Student: A glutamate sits in a loop crowded with acidic residues on our target, a dinitrogenase iron-molybdenum cofactor biosynthesis protein. The binder is an antibody Fv, numbered sequentially along each chain.

Target: MGKRIVVPVLEDKGLDSKLSAHFGRSPYFAVVDIDESGEVIDVKVEPNRGEHFGGGRKARDIVLAYKPDSVIVLNIGPGAIAGLREAGVKVFRAKASSLRETVLSYWRGELEELDEACENPRHEGMHKL

Starting design: VH: QVQLQQSAAELARPGASVKMSCKASGYNFSLRHYHWVKQRPGQGLEWIGYISPVFGLAEYNQNFKDKTTLTADKSSSTAYMQLNSLTSEDSAVYYCARKGEPEALQYWGQGTLVTVSA VL: DIVLTQSPASLAVSLGQRATISCRASESLIDKGKNYLNWFQQTPGQPPKLLIYGASNLASGVPARFSGSGSGTDFSLNIHPMEEDDTAMYFCQQSKNLHLTFGGGTKLEIK

In silico complex, binder last:
């Protein structure tokens, strides 16, 4: 059984797509299926039909419909993290602006996993990093 | 239909190099890894490595790291293996293979026979 | 590298009887609840053919007289009933890590 990851991206250029800095307002989501040896099985880039209306909450529901194991983002709001994690979806922070590099880093286990404690400092009490 | 078509048999002299091909059809070439396996006459199977066209990376069995070069050409949907500095120990059938749905090497080329003789 | 040791190296089995081939791994082949051990059949002049994947799952188009069992480090391939077409070499193969390895092979013949 492979892994499915979802990554917000700015364009529909497959693995050559650049990551979106924003989860909720991302124009596209890349859906990438990877097997347990790191082999990419499939790549699809889908428009974010919710980008005009609800930001993170609408985007979360759209992303959950893809049934991902993980979501990889440059930035994400605290409500979206909570919703994804409640549904059993892991959230990781991307280190690169390229989808290809992001997929490779995910497969190598090089990405930091996020939780609600890593929320925006304006809304959180304490952030230990 | 997934198919892997390998290049014709090679007859080579010691010290030479040969480059063989594995042409894929019936699916998206770039997303799959292409494994190479050596089998000497009457002997077992020995994994050489794979090429990942999507990442531009090859992984090698350390016994073959200095013997082989694995490459791919996305535009022709072809994986390649070059054998360098040939000796009689390199006389074998070489298979290319890739995983199928079960995440096991389900699809195999027909093999390329390499014969090294003076 | 994960070493796979097959036994026996050669086996002769009467038509209709059971053939059993063993494969032992130098370390556990379990990752996330799955066993990464496959079995291949090879007749002379042909590429290997996948028989069993994940220790016990029958590959598409493979007759039900083939079965796989075992877990962790000890695995078996069973053929029952033995038929003439089953005369071949048999290899176990692990895919737990990126460096794939094969067992040394078992030659199976009709007695």
């Amino acid at each position: 059984m492979g892994k499915r990851i979802v990554v917000p991206v700015l364009e529909d250029k497959g693995l050559d797509s650049k990551l979106s800095a924003h989860f909720g307002r991302s124009p596209y989501f890349a859906v990438v299926d990877i097997d347990e040896s790191g082999e990419v099985i499939d790549v699809k880039v889908e428009p974010n039909r919710g980008e005009h209306f609800g930001g993170g909450r609408k985007a979360r529901d759209i992303v959950l419909a893809y049934k991902p194991d993980s979501v990889i983002v440059l930035n994400i709001g605290p409500g979206a993290i909570a919703g994804l994690r409640e549904a059993g979806v892991k959230v990781f922070r991307a280190k690169a602006s390229s989808l290809r590099e992001t997929v490779l880093s995910y497969w190598r286990g090089e990405l930091e996993e996020l939780d609600e404690a890593c929320e925006n400092p304006r809304h959180e009490g304490m952030h230990k990093l | 239909q997934v198919q892997l078509q390998q290049s014709a048999a090679e007859l080579a002299r010691p010290g030479a190099s040969v480059k063989m091909s594995c042409k894929a059809s019936g699916y998206n070439f770039s997303l799959r890894h292409y494994h190479w396996v050596k089998q000497r006459p009457g002997q077992g199977l020995e994994w050489i490595g794979y090429i990942s066209p999507v990442f531009g990376l090859a992984e090698y069995n350390q016994n073959f790291k200095d013997k082989t070069t694995l490459t791919a050409d996305k535009s022709s949907s072809t994986a390649y293996m070059q054998l360098n500095s040939l000796t009689s120990e390199d006389s074998a059938v070489y298979y290319c293979a890739r995983k199928g749905e079960p995440e096991a090497l389900q699809y195999w080329g027909q093999g390329t026979l390499v014969t090294v003789s003076a | 590298d994960i070493v796979l040791t097959q036994s026996p190296a050669s086996l002769a089995v009467s038509l209709g009887q059971r053939a059993t081939i063993s494969c032992r791994a130098s370390e556990s082949l379990i990752d996330k609840g799955k066993n990464y051990l496959n079995w291949f059949q090879q007749t002379p002049g042909q590429p290997p053919k996948l028989l069993i994947y994940g220790a016990s799952n029958l590959a598409s188009g493979v007759p039900a007289r083939f079965s796989g069992s075992g877990s962790g480090t000890d695995f078996s391939l069973n053929i029952h009933p033995m038929e003439e077409d089953d005369t071949a070499m048999y290899f176990c193969q692990q895919s737990k890590n990126l460096h794939l390895t094969f067992g040394g092979g078992t030659k199976l013949e009709i007695k």

Tutor: Every structure and effect we discuss is a model's prediction, plausible but unverified by experiment. Antibody residues carry a chain label; all others are the target's.

Student: What does heavy-chain phenylalanine 55 to asparagine do, in CDR-H2?

Tutor: The starting design has no reliable pose, so the old contacts are unknown. The predicted effect is negative. The mutant has no reliable pose either, leaving the loss unexplained.

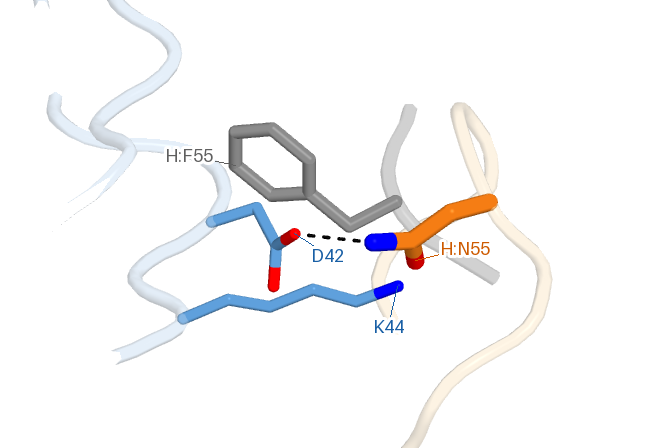
Heavy-chain phenylalanine 55 to asparagine with Asp42 and Lys44, showing the old side chain in gray, the new in orange and the target in blue. The close-ups each come from a single predicted structure, whose polar contacts are dashed; the description keeps to bonds found in a majority of the models.

Student: And heavy-chain leucine 57 to proline with lysine 99 to glycine?

Tutor: Again the old contacts are unknown. The modelled interaction gets weaker, and the pose stays uncertain. Both substitutions change backbone flexibility, which may unsettle the loops.

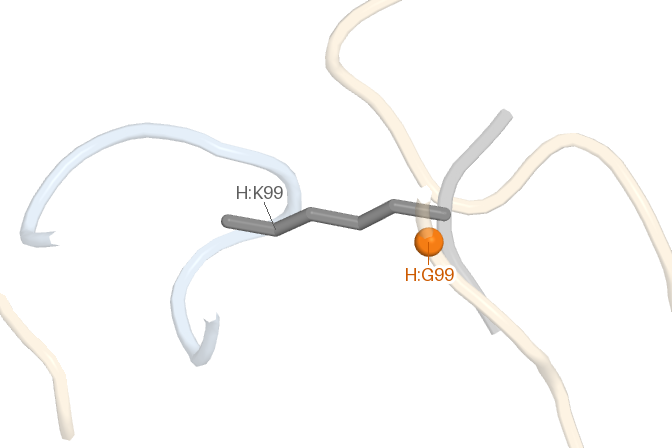
Heavy-chain lysine 99 to glycine, with no target residue close enough to draw.

Student: What about light-chain tyrosine 36 to tryptophan, also without known contacts?

Tutor: This mutant is expected to be a weaker binder. With no dependable pose to explain why, we keep the starting sequence.

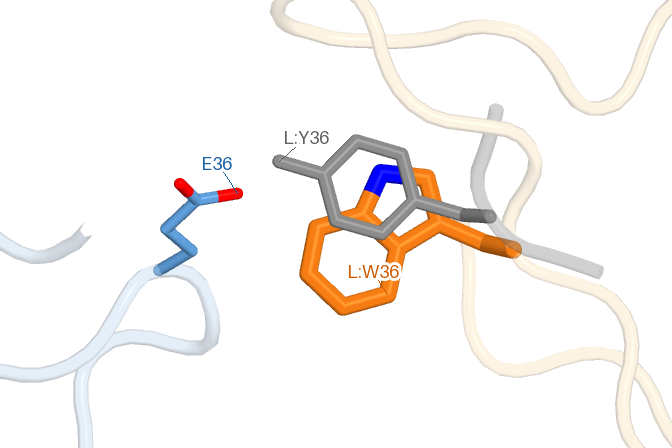
Light-chain tyrosine 36 to tryptophan, with Glu36.

Student: Heavy-chain valine 54 to alanine, from that same uncertain start?

Tutor: The predicted effect is positive, and this becomes the working design. A credible pose appears, with the alanine's backbone hydrogen-bonding to Arg100. Perhaps a smaller side chain lets the loop approach that helix.

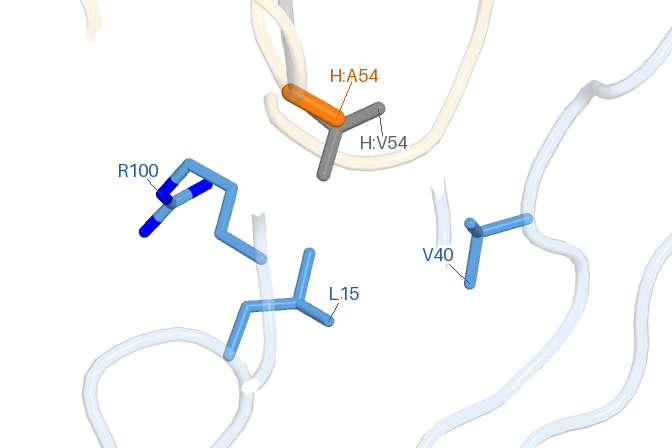
Heavy-chain valine 54 to alanine, with Leu15, Val40 and Arg100.

Student: Next come heavy-chain histidine 33 to asparagine and light-chain lysine 96 to tyrosine.

Tutor: The histidine rests against Glu39 and hydrogen-bonds to it through its own backbone; the lysine has no consistent contact. The modelled interaction weakens. The pose becomes uncertain, and either substitution could be responsible.

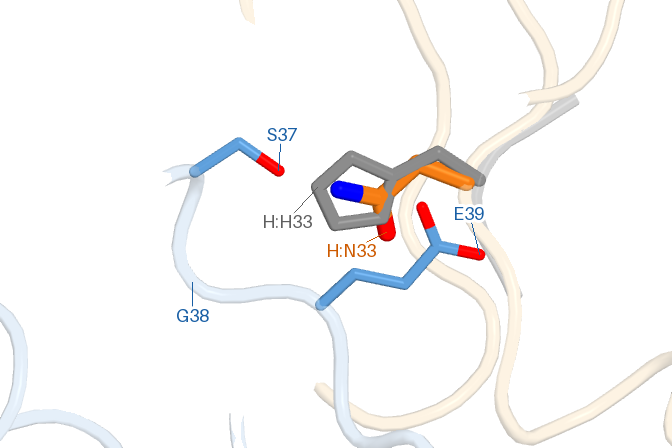
Heavy-chain histidine 33 to asparagine, with Ser37, Gly38 and Glu39.

Student: Heavy-chain leucine 31 to proline with glutamate 103 to asparagine?

Tutor: The leucine nestles against Leu15, Val40 and Val43, while the glutamate touches the like-charged Asp35. A much weaker binder is expected. No reliable pose remains; losing the hydrophobic contact may outweigh any relief from repulsion.

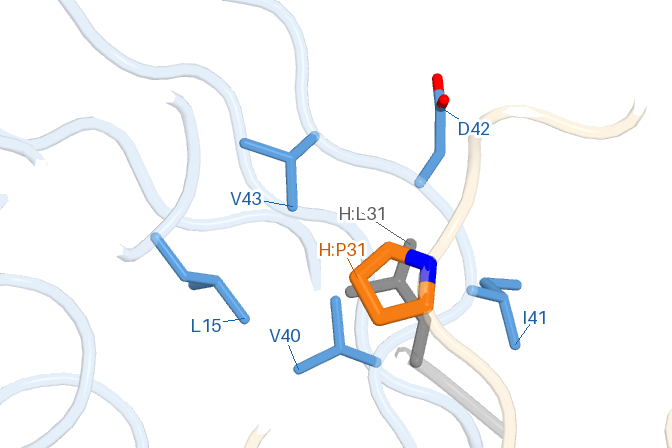
Heavy-chain leucine 31 to proline, with Leu15 and Val40 through Val43.

Student: How about heavy-chain asparagine 28 to aspartate with histidine 33 to asparagine?

Tutor: The old asparagine grazes Ile41, and the histidine holds Glu39. The modelled interaction gets stronger, so both join the working design. The aspartate makes no lasting contact, and the new asparagine keeps both contacts with Glu39, plausibly because the hydrogen bond uses backbone. Heavy-chain Arg32 gains Ile41, while heavy-chain Leu31 loses Leu15 and Val40. CDR-H1 seems to resettle, but neither substitution can take sole credit.

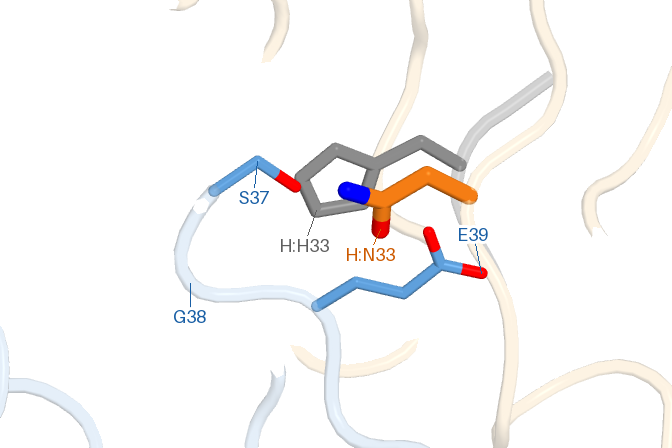
Heavy-chain histidine 33 to asparagine, with Ser37, Gly38 and Glu39.

Student: What of heavy-chain alanine 54 to asparagine with light-chain aspartate 31 to glutamate?

Tutor: The alanine bonds to Arg100, and the aspartate lies near the similarly negative Glu36. The predicted effect is strongly negative. The pose is no longer trustworthy. Asparagine may crowd the helix, and glutamate retains the unfavorable charge.

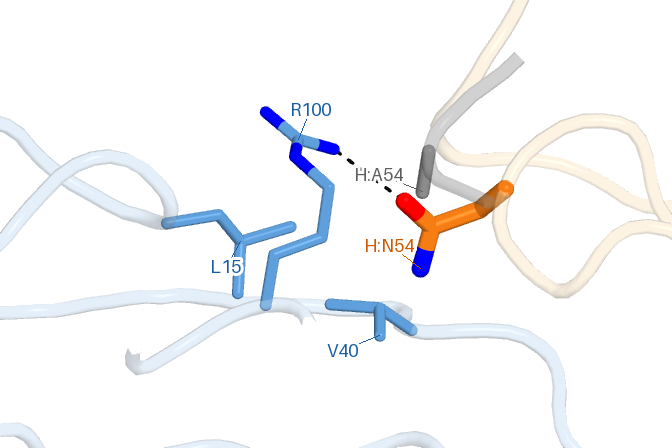
Heavy-chain alanine 54 to asparagine, with Leu15, Val40 and Arg100.

Student: Heavy-chain leucine 31 to isoleucine with light-chain aspartate 31 to glycine?

Tutor: Here the leucine touches Val43, and the aspartate still neighbors Glu36. Expect a weaker binder. The antibody sits differently, with the isoleucine making no stable contact and the glycine brushing Arg108. Leucine's shape may matter, though glycine could also cause the shift.

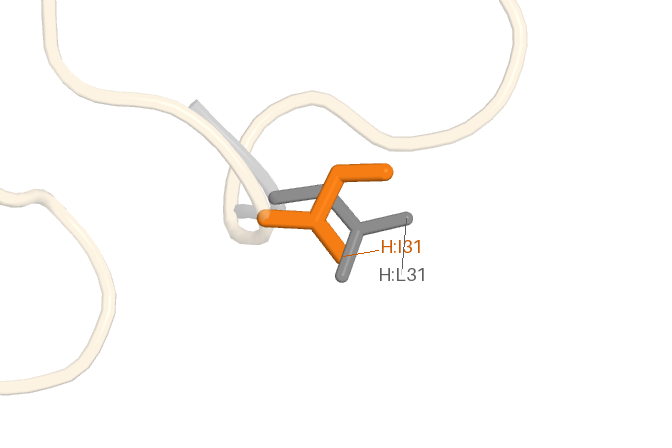
Heavy-chain leucine 31 to isoleucine, with no target residue within drawing range.

Student: And light-chain lysine 32 to tyrosine with leucine 98 to glutamine?

Tutor: The lysine leans on Met1 and the leucine on Ser37. The predicted effect is negative. Tyrosine touches both Met1 and Glu36, but glutamine only skims Ser37 and Trp107. Looser packing, or one less positive charge near the acidic loop, could explain it.

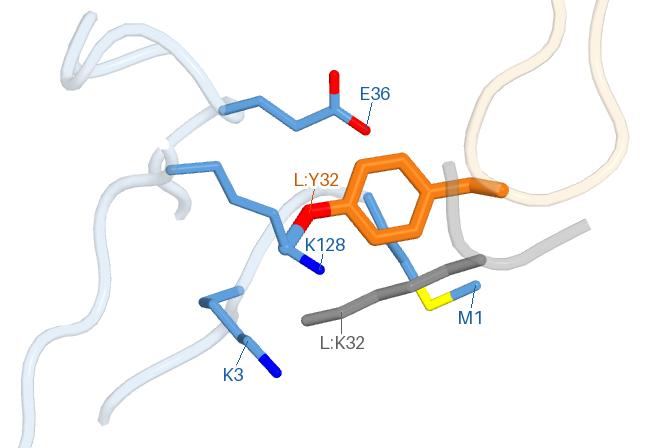
Light-chain lysine 32 to tyrosine, with Met1, Lys3, Glu36 and Lys128.

Student: Heavy-chain arginine 32 to glutamate with asparagine 33 to glutamine?

Tutor: The arginine lies against Ile41, and the asparagine holds Glu39. The modelled interaction gets far weaker. No dependable pose survives. Reversing a charge beside an acidic loop is a likely cause, though the longer glutamine may contribute.

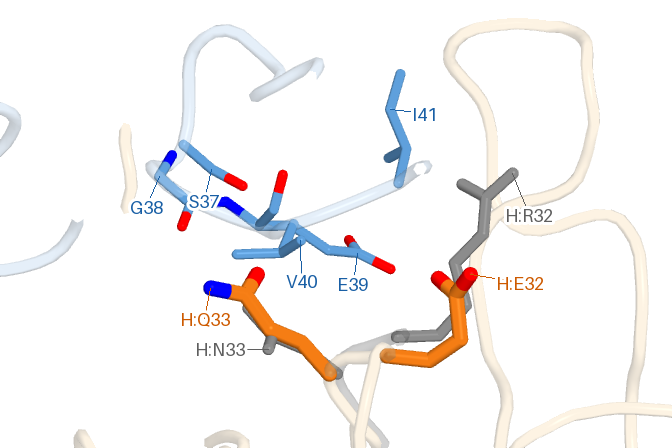
Heavy-chain arginine 32 to glutamate and asparagine 33 to glutamine, with Ser37 through Ile41.

Student: What about heavy-chain arginine 32 to threonine with glutamate 103 to lysine?

Tutor: These residues touch Ile41 and sit near Asp35, respectively. This is expected to be a much weaker binder. Its pose is unreliable. Lysine ought to suit Asp35, so losing the arginine's reach and charge is the easier explanation, though an unproven one.

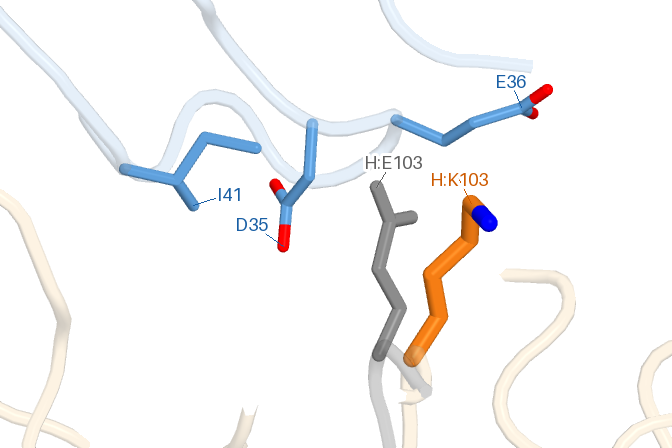
Heavy-chain glutamate 103 to lysine, with Asp35, Glu36 and Ile41.

Student: Heavy-chain arginine 32 to aspartate with alanine 54 to valine?

Tutor: The old residues contact Ile41 and Arg100, respectively. The predicted effect is sharply negative. The model cannot place the antibody with confidence. Aspartate may be repelled by the acidic loop, and valine undoes the earlier helpful substitution.

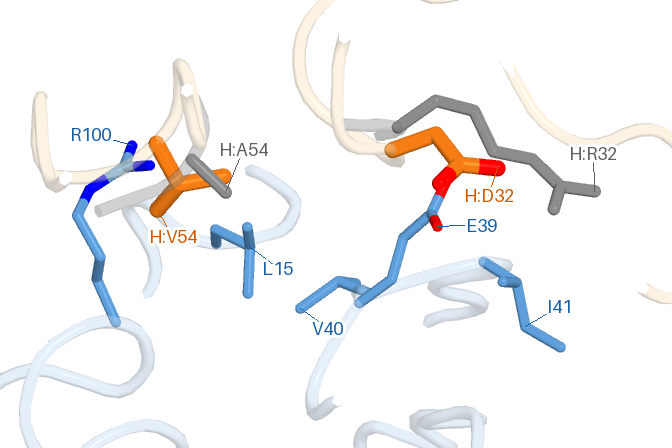
Heavy-chain arginine 32 to aspartate and alanine 54 to valine, with Leu15, Glu39, Val40, Ile41 and Arg100.

Student: And heavy-chain alanine 54 to isoleucine with light-chain tyrosine 36 to histidine?

Tutor: The alanine bonds to Arg100; the tyrosine rests on Glu36 and hydrogen-bonds to it and to Met1's backbone. The modelled interaction weakens greatly. The pose becomes doubtful. Isoleucine may be too bulky, and histidine too short for those bonds.

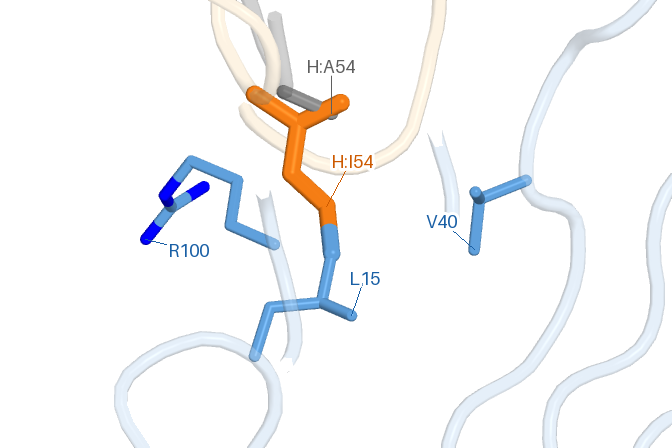
Heavy-chain alanine 54 to isoleucine, with Leu15, Val40 and Arg100.

Student: Heavy-chain asparagine 33 to histidine with phenylalanine 55 to valine?

Tutor: The asparagine holds Glu39, while the phenylalanine presses on Val40, Val103 and Leu104. A far weaker binder is expected. No credible pose emerges. Histidine supported one earlier, so I suspect valine is too small to cover that hydrophobic patch.

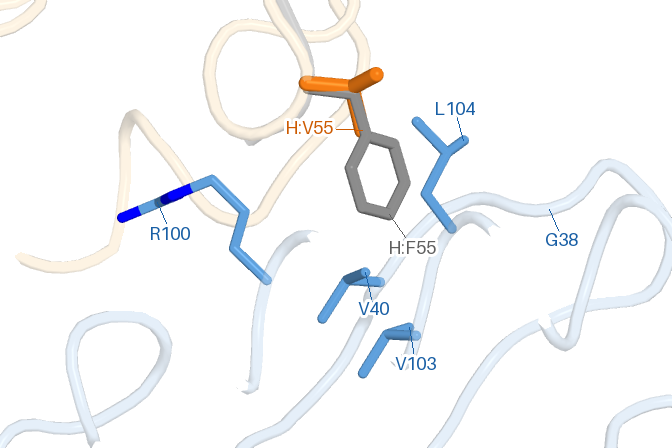
Heavy-chain phenylalanine 55 to valine, with Gly38, Val40, Arg100, Val103 and Leu104.

Student: What about heavy-chain proline 53 to alanine with leucine 57 to isoleucine?

Tutor: The proline has no regular contact, and the leucine rests on Leu104. The predicted effect is strongly positive, so both are kept. The alanine also lacks steady contacts, and the isoleucine only brushes Leu104 and Arg108. Yet heavy-chain Leu31 regains Leu15 and Val40, and heavy-chain Glu103 touches Asp35. The benefit seems indirect, perhaps from a reshaped CDR-H2 seating the antibody better.

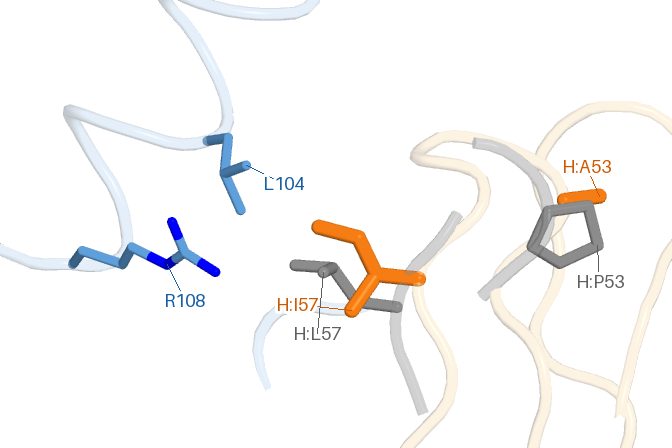
Heavy-chain leucine 57 to isoleucine and proline 53 to alanine, with Leu104 and Arg108.

Student: Which design is best overall?

Tutor: That one, expected to bind far more strongly than the start, with a confidently modelled interface. Its substitutions leave heavy-chain Asp28, Asn33, Ala53, Ala54 and Ile57.

Final design: VH: QVQLQQSAAELARPGASVKMSCKASGYDFSLRNYHWVKQRPGQGLEWIGYISAAFGIAEYNQNFKDKTTLTADKSSSTAYMQLNSLTSEDSAVYYCARKGEPEALQYWGQGTLVTVSA VL: DIVLTQSPASLAVSLGQRATISCRASESLIDKGKNYLNWFQQTPGQPPKLLIYGASNLASGVPARFSGSGSGTDFSLNIHPMEEDDTAMYFCQQSKNLHLTFGGGTKLEIK

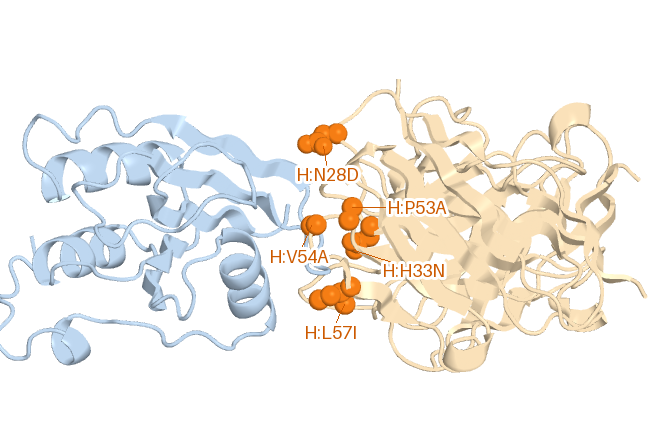
The final complex, target in pale blue and antibody in pale orange, with changed side chains as orange spheres.

Student: So what does this target want?

Tutor: The predictions favor hydrophobic contacts beside charge pairing. Heavy-chain Leu31 covers Leu15, Val40, Asp42 and Val43, while the aromatic heavy-chain Phe55 covers Val40, Arg100, Val103 and Leu104. Heavy-chain position 54 favors a small alanine, its backbone bonding to Arg100.

The acidic loop suits positive charges and hydrogen-bond donors. Heavy-chain Arg32 forms a salt bridge with Glu39, heavy-chain Lys99 with Asp35 and Glu39, and light-chain Lys34 with Glu36. Heavy-chain Asn33 bonds to Glu39 through its backbone, and light-chain Tyr36 bonds to Glu36.

Avoid enlarging heavy-chain Ala54, shrinking heavy-chain Phe55, or replacing heavy-chain Leu31, heavy-chain Arg32 or light-chain Tyr36, though much of that evidence comes from paired substitutions. Heavy-chain Glu103 and light-chain Asp31 still face like charges, but no mutant altering them is predicted to help.